# Fitting a nanobody to a DUF1579 domain-containing protein

A surface that mixes exposed aromatic rings with both positive and negative charges poses a chemical problem: a binder must cover the rings without stranding polar groups away from water. Such is the site on this target, a DUF1579 domain-containing protein from Xanthomonadales.

Target sequence: MRSFSRLAPVALCAFALFVGHATAGPRQAAANGLDAAAKAKLVGRHRLTLQWIGWSDLSAAGALTVEDRGGELRVSGEQIGRGDSEGDFVRVSGKIVSAANDGFVFEGKIVTRVSHIAGGAECERDGRFTFKTKGGRKYWRLQEMDNPCDSATDYVDIYFRGI

Starting nanobody (VHH): EVQLVESGGGLVQAGESLRLSCAASGSIANADFVGWYRQPPGKQREGVAAIFSRDYIKYAESVKGRFAISKANAKNTVYLQMNSLRPEDTAVYYCKVGRSESDYWGQGTQVTVSS

Predicted starting complex, target first:
Amino acid sequence: MRSFSRLAPVALCAFALFVGHATAGPRQAAANGLDAAAKAKLVGRHRLTLQWIGWSDLSAAGALTVEDRGGELRVSGEQIGRGDSEGDFVRVSGKIVSAANDGFVFEGKIVTRVSHIAGGAECERDGRFTFKTKGGRKYWRLQEMDNPCDSATDYVDIYFRGI
Amino acid sequence: EVQLVESGGGLVQAGESLRLSCAASGSIANADFVGWYRQPPGKQREGVAAIFSRDYIKYAESVKGRFAISKANAKNTVYLQMNSLRPEDTAVYYCKVGRSESDYWGQGTQVTVSS
Repeated sequence: MRSFSRLAPVALCAFALFVGHATAGPRQAAANGLDAAAKAKLVGRHRLTLQWIGWSDLSAAGALTVEDRGGELRVSGEQIGRGDSEGDFVRVSGKIVSAANDGFVFEGKIVTRVSHIAGGAECERDGRFTFKTKGGRKYWRLQEMDNPCDSATDYVDIYFRGI
Repeated sequence: EVQLVESGGGLVQAGESLRLSCAASGSIANADFVGWYRQPPGKQREGVAAIFSRDYIKYAESVKGRFAISKANAKNTVYLQMNSLRPEDTAVYYCKVGRSESDYWGQGTQVTVSS
């Protein structure tokens, strides 16, 4: 009868294993990757560049803020061109919906205007977009790079905090 | 992987010219971006001149009318012609080639302009 009580290692093995194998329900939220470590990297102020405007150095960079509002990671940012880029801009507005070690998925709007693209018209992306980093880069880059309004390649970069 | 090697730097007097070359170990014909950057003593690296997709060219304001960027795709080489050099052009000059998956940088060549 004594060995029976520590067979509650059924509770140890099966209980711990069942908790570990009951992955369908509560682990769904962990699947989006927006845990404390991800939020620590993402929440805050970042530099934002569109390469057409910010190719020279980071003093020309815009700003982008990620705020945790009730568990929703809200994103708002812009870069405004100066001098030869007067009238050019990138604007980002939306939310981060998931994260992984190398990047995140953004949902919302990315609006660009560059004087030699689409005749200088504003060009809107609205939907879900992937930002990824690679190698020794200090930024996440928009992966949907083809401009939807003209034959051009846009590099939209969100720099790590403190860069 | 593309490796980039800059050459053509040196010591010159103000008002003189230099031509920098950047030899790539692979094709640059499909690059979305080729450019020259410089790091002046004690300062951050800054853009000098760039060729974007569809051969659109930009220059830093401080070098417009004095510097000219070009490329020869058949030679996998990017050039920077630097005329009317000034002491403030003194820097290590770096070549960059940008592609969607990766950026490649050279190790730099020193340009020193004496007054």

All structures and binding changes here are computational predictions, not observations. Residues are numbered sequentially along each chain, without an antibody numbering scheme.

At the start, binder F33, Y37, A50, F52 and K58 gather around target W55. Binder D32 hydrogen-bonds to target Y155, and binder D103 pairs with target R137. Each trial edits the current lead, initially this starting design, and is compared with it.

## Trial 1: Y56N

Would you keep the Y56N variant or drop it? Drop it; predicted binding suffers.

In CDR2, Y56 rests against target H116. The smaller asparagine touches target W52 instead, and binder R54 loses its hydrogen bond to the backbone of target S151. New contacts form elsewhere, but they apparently do not make up for the ring.

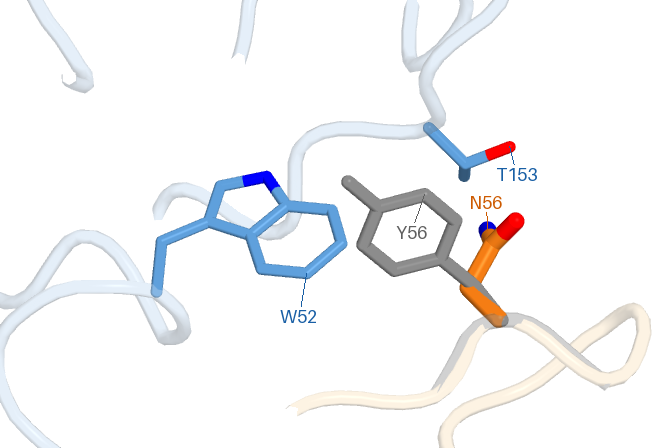
Y56N near target W52 and T153, with the old binder laid onto the new pose; close-ups show old side chains in gray, new ones in orange and target residues in blue. Dashes in these pictures mark polar contacts in a single prediction; the text counts only contacts that most of the models share.

## Trial 2: K58W

Does K58W cost us anything in binding? Yes, the predicted loss is large.

K58 in CDR2 lies against target W55 and hydrogen-bonds to target S85 and the W52 backbone. A bulky indole probably cannot imitate this slender chain with its polar tip. The variant cannot be placed reliably on the target, so its contacts are unknown.

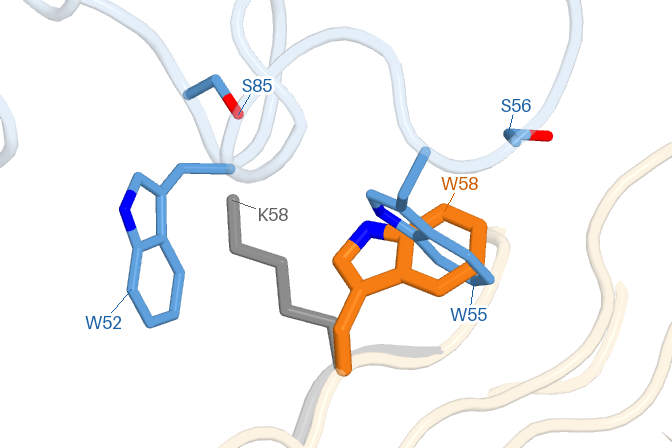
K58W, with the variant laid onto the earlier design's pose, near target W52, W55, S56 and S85.

## Trial 3: E101D

Is E101D neutral as far as binding goes? No, it is predicted to help, and the variant becomes the current lead.

E101 in CDR3 only grazes target K134 and R137, whereas aspartate forms a salt bridge with that lysine. The charge is unchanged, so the shorter side chain likely positions it better.

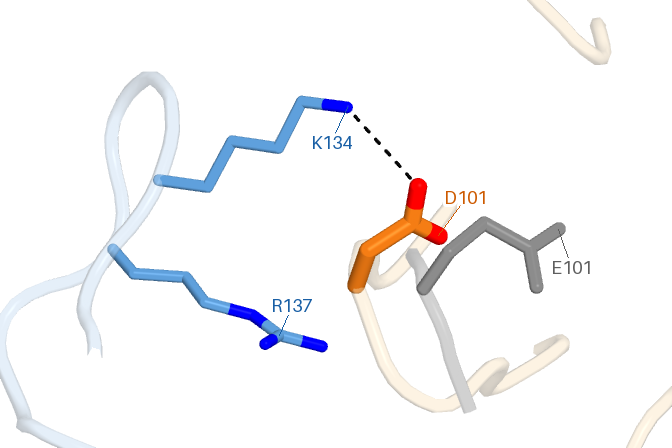
E101D beside target K134 and R137.

## Trial 4: S100R

In which direction, if any, does S100R move binding? Upward: modelled binding improves, and the edit joins E101D in the current lead.

Arginine keeps this CDR3 position's packing against target M145 and its backbone hydrogen bond to target R137. It adds a salt bridge with target D146 and a backbone bond to target Y155. Its length and positive charge plausibly let it use an acid that serine leaves untouched.

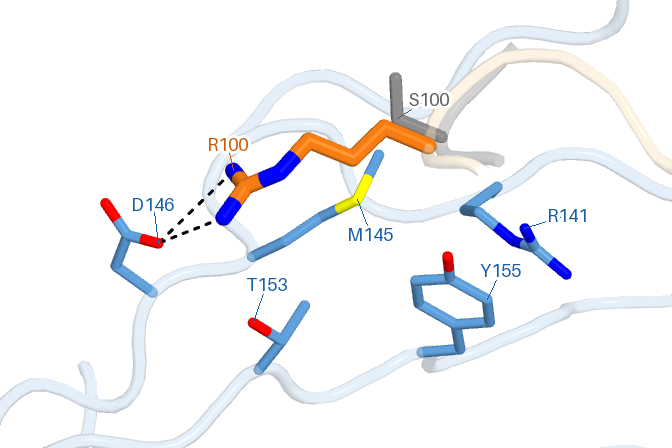
S100R among target R141, M145, D146, T153 and Y155.

## Trial 5: D32V

Is the D32V variant a weaker or stronger partner? Neither, by prediction, so the current lead stands.

D32 in CDR1 both packs against and hydrogen-bonds to target T153 and Y155. Valine keeps only the packing. Those hydrogen bonds may bring little net benefit, since aspartate must shed water to make them, though new CDR3 bonds could also be compensating.

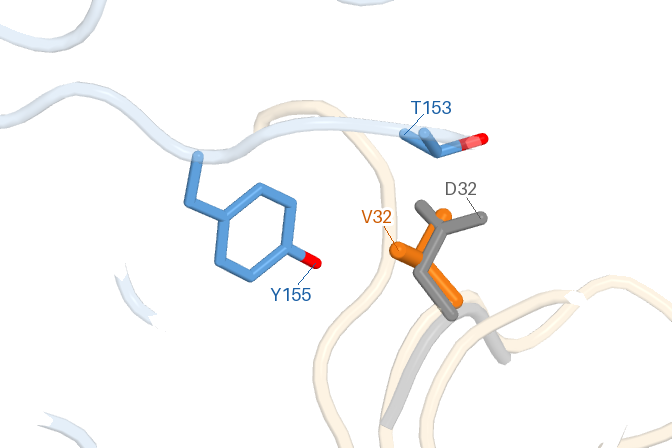
D32V beside target T153 and Y155.

## Trial 6: F52Y

Would you keep F52Y or drop it? Drop it; computed binding suffers badly.

F52 in CDR2 nestles against target Q51, W52 and W55. Tyrosine retains these contacts and adds a hydrogen bond to the backbone of target Q51. However, binder Y37 and G47 lose contacts with target S56, and binder S53 loses its bond to target T153. Accommodating the hydroxyl may shift the surrounding interface.

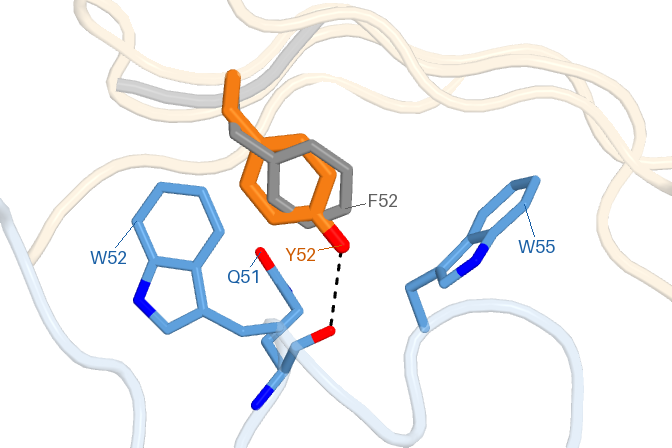
F52Y with target Q51, W52 and W55.

## Trial 7: R99L and R100D

Do R99L and R100D together cost us anything? Yes, predicted binding falls.

Both CDR3 positions lose their backbone hydrogen bonds and nearly leave the target. Position 100 also gives up target M145 and the salt bridge with target D146, which an aspartate would tend to repel. Charge reversal is a plausible cause, but its effect cannot be separated from that of R99L.

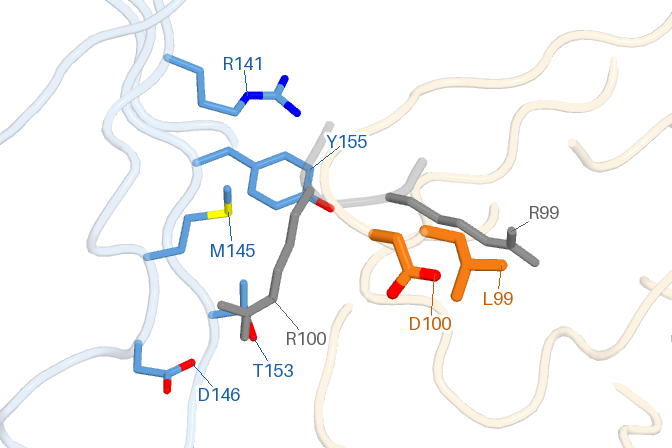
R99L and R100D near target R141, M145, D146, T153 and Y155.

## Trial 8: G98M and S102D

Is the combination of G98M and S102D neutral? No, it brings a large predicted gain, and both edits enter the current lead.

The old CDR3 residues hardly reach the target. Now M98 packs against target Q51 and Y155, while D102 forms a salt bridge with target K134. Neighboring binder D101 also gains a salt bridge with target R137. Filling space and matching charge could both contribute; neither edit is tested alone.

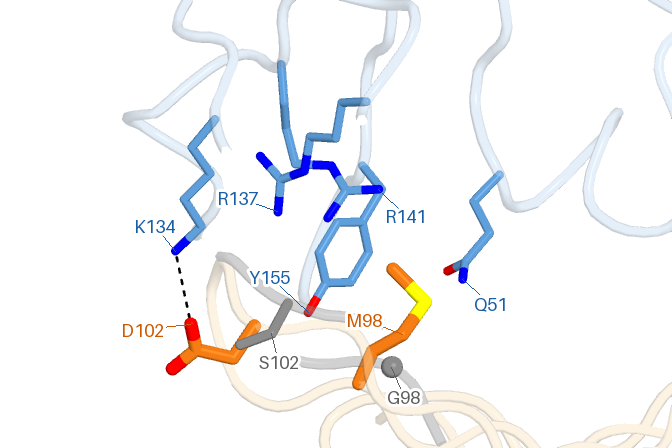
G98M and S102D with target Q51, K134, R137, R141 and Y155.

## Trial 9: R54G and R100D

Which way, if at all, does binding move with R54G and R100D? Downward: modelled binding deteriorates.

R54 in CDR2 pairs with target D150, bonds to the backbone of target H116 and lies along target S151 and A152. Glycine holds no lasting contact. Meanwhile, position 100 again loses target M145 and D146. Removing partners for the target's acids probably hurts, though each edit's share is unknown.

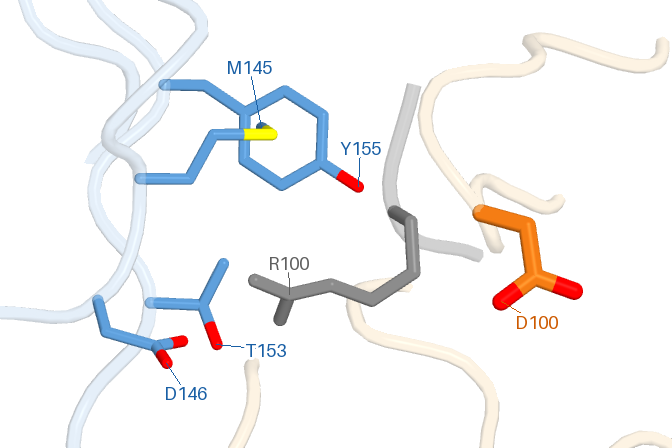
R100D near target M145, D146, T153 and Y155.

## Trial 10: R100Q and D101S

Do R100Q and D101S make a weaker or stronger partner? Much weaker, the prediction suggests.

Glutamine loses the salt bridge to target D146 and merely brushes target Y155. Serine makes backbone hydrogen bonds and takes over packing against target M145, but lacks aspartate's salt bridges to target R137 and R141. Together, these neutral groups seem poor substitutes for matched charges.

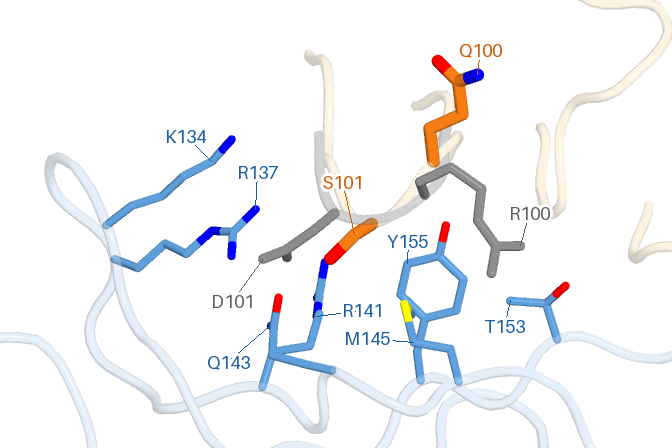
R100Q and D101S among target K134, R137, R141, Q143, M145 and Y155.

## Trial 11: F52D

Should F52D be kept or dropped? Dropped; binding is expected to suffer.

Aspartate still touches target W52 and finds a hydrogen bond to target H116, but abandons the ring's packing against target Q51 and W55. A small, charged group is probably ill suited to covering this aromatic patch.

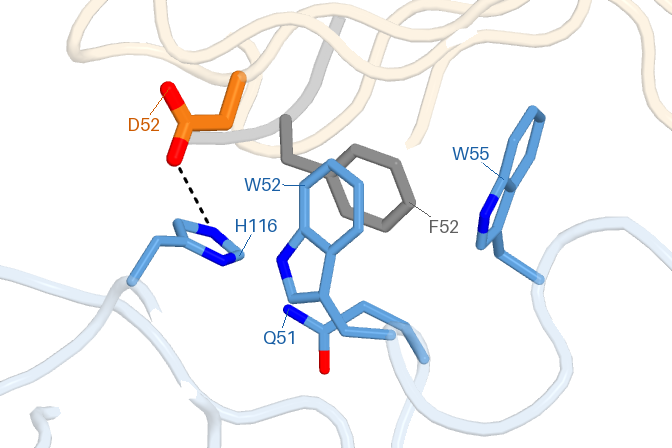
F52D with target Q51, W52, W55 and H116.

## Trial 12: F33N and K58L

Is there any binding cost to F33N with K58L? Yes, the computed cost is heavy.

Position 33 in CDR1 trades target Q51 for target Y155. Leucine at 58 packs against target W52 and W55 but cannot supply lysine's hydrogen bonds. Binder D32 also loses its hold on target Y155. The result fits a need for lysine's polar tip, although F33N may be responsible too.

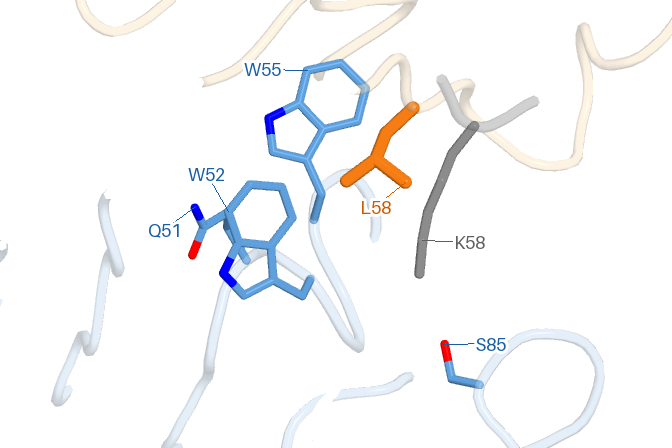
K58L near target Q51, W52, W55 and S85.

## Trial 13: R54K

Is R54K a neutral change? Yes, predicted binding is about the same, and the current lead retains R54.

Lysine preserves the salt bridge with target D150 and the packing along target S151 and A152. The bond to the backbone of target H116 disappears, suggesting that a long, positive side chain matters more than arginine's particular head group.

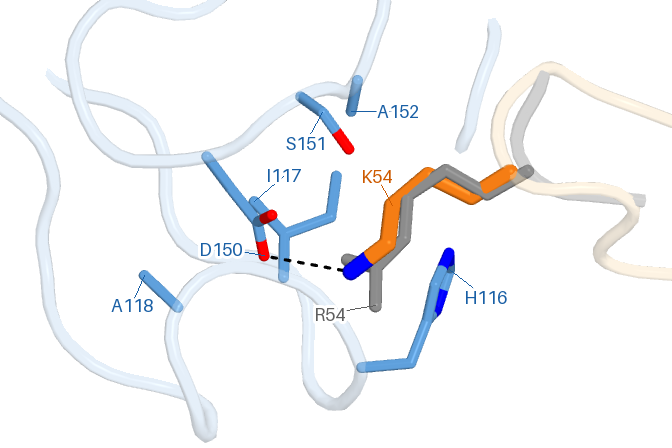
R54K beside target H116, D150, S151 and A152.

## Trial 14: D103E

In which direction, if any, does D103E shift binding? There is no clear predicted shift, so the edit is not carried forward.

Either acid at this CDR3 position hydrogen-bonds to target Y139 and pairs with target R141. The extra length seems tolerable here, even though binder M98 loses contact with target Q51.

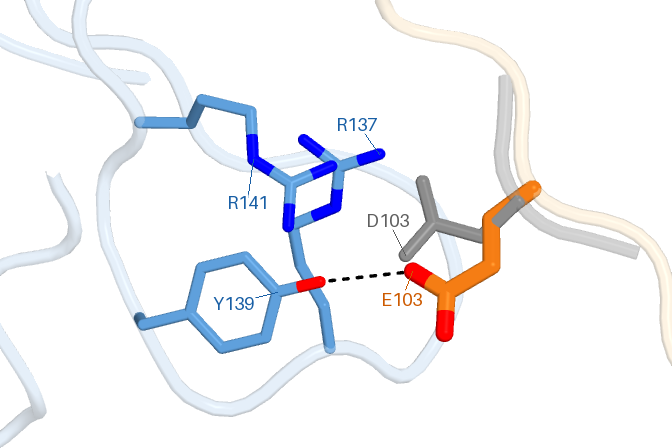
D103E with target R137, Y139 and R141.

## Trial 15: D32M

Is the D32M variant a weaker or stronger partner? It is predicted to be far weaker.

Like valine, methionine packs against target T153 and Y155 without aspartate's hydrogen bonds. Since valine is tolerated, losing those bonds is unlikely to be the whole explanation. The longer chain may displace its surroundings, and binder G47, S53 and R54 do all lose contacts.

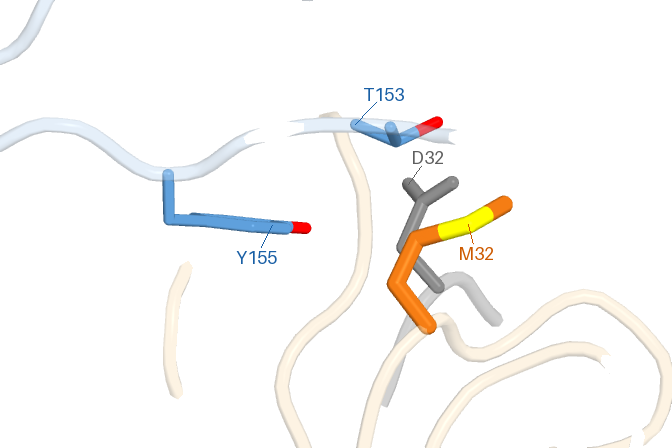
D32M beside target T153 and Y155.

## Trial 16: F33Y

Would you keep or drop F33Y? Drop it; modelled binding weakens.

Tyrosine keeps phenylalanine's contact with target Q51 and also reaches target W55. Yet binder G47 and S53 lose hydrogen bonds to target S56 and T153, respectively, as with F52Y. An added hydroxyl may again disturb the wider fit.

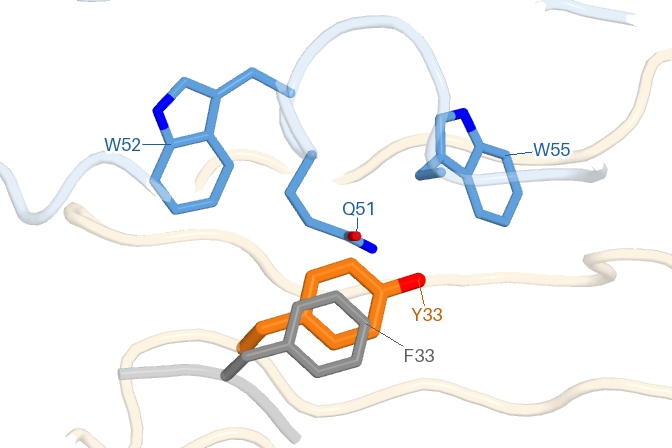
F33Y near target Q51, W52 and W55.

## What this target wants from a binder

The best design comes from trial 8. It carries G98M, S100R, E101D and S102D, all in CDR3, and is predicted to bind far better than the start, with a confidently modelled interface.

Final sequence: EVQLVESGGGLVQAGESLRLSCAASGSIANADFVGWYRQPPGKQREGVAAIFSRDYIKYAESVKGRFAISKANAKNTVYLQMNSLRPEDTAVYYCKVMRRDDDYWGQGTQVTVSS

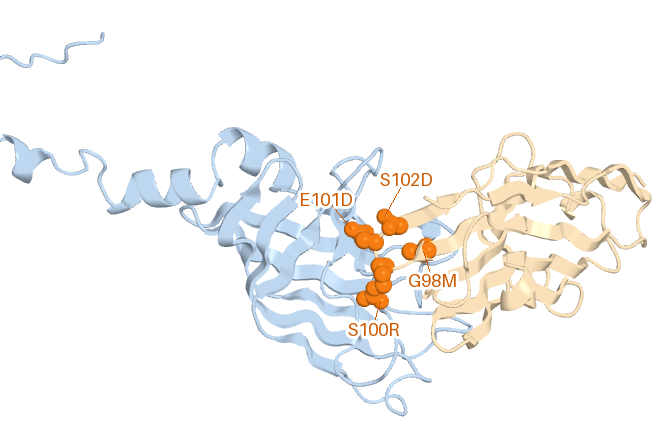
The final complex, with the target in pale blue, the binder in pale orange and side chains that differ from the start as orange spheres.

The predictions favor a CDR3 that matches the target's charges: arginine at 100 for target D146, and acids at 101 to 103 for target K134, R137 and R141. Aspartate is preferred at 101, while either acid serves at 103. Binder M98, against target Q51 and Y155, is favored in combination with binder D102.

Around target Q51, W52 and W55, they favor retaining binder F33, F52, Y56 and K58. Binder Y37, G47 and A50 support this patch but are never varied. Binder position 54 accepts arginine or lysine opposite target D150, and position 32 suits a compact aspartate or valine.

The predictions argue against tyrosine at binder 33 or 52, small polar replacements for the rings at 52 and 56, tryptophan at 58, methionine at 32, and combinations that strip away matched charges. A new contact appears worthwhile only when the surrounding interface can accommodate it.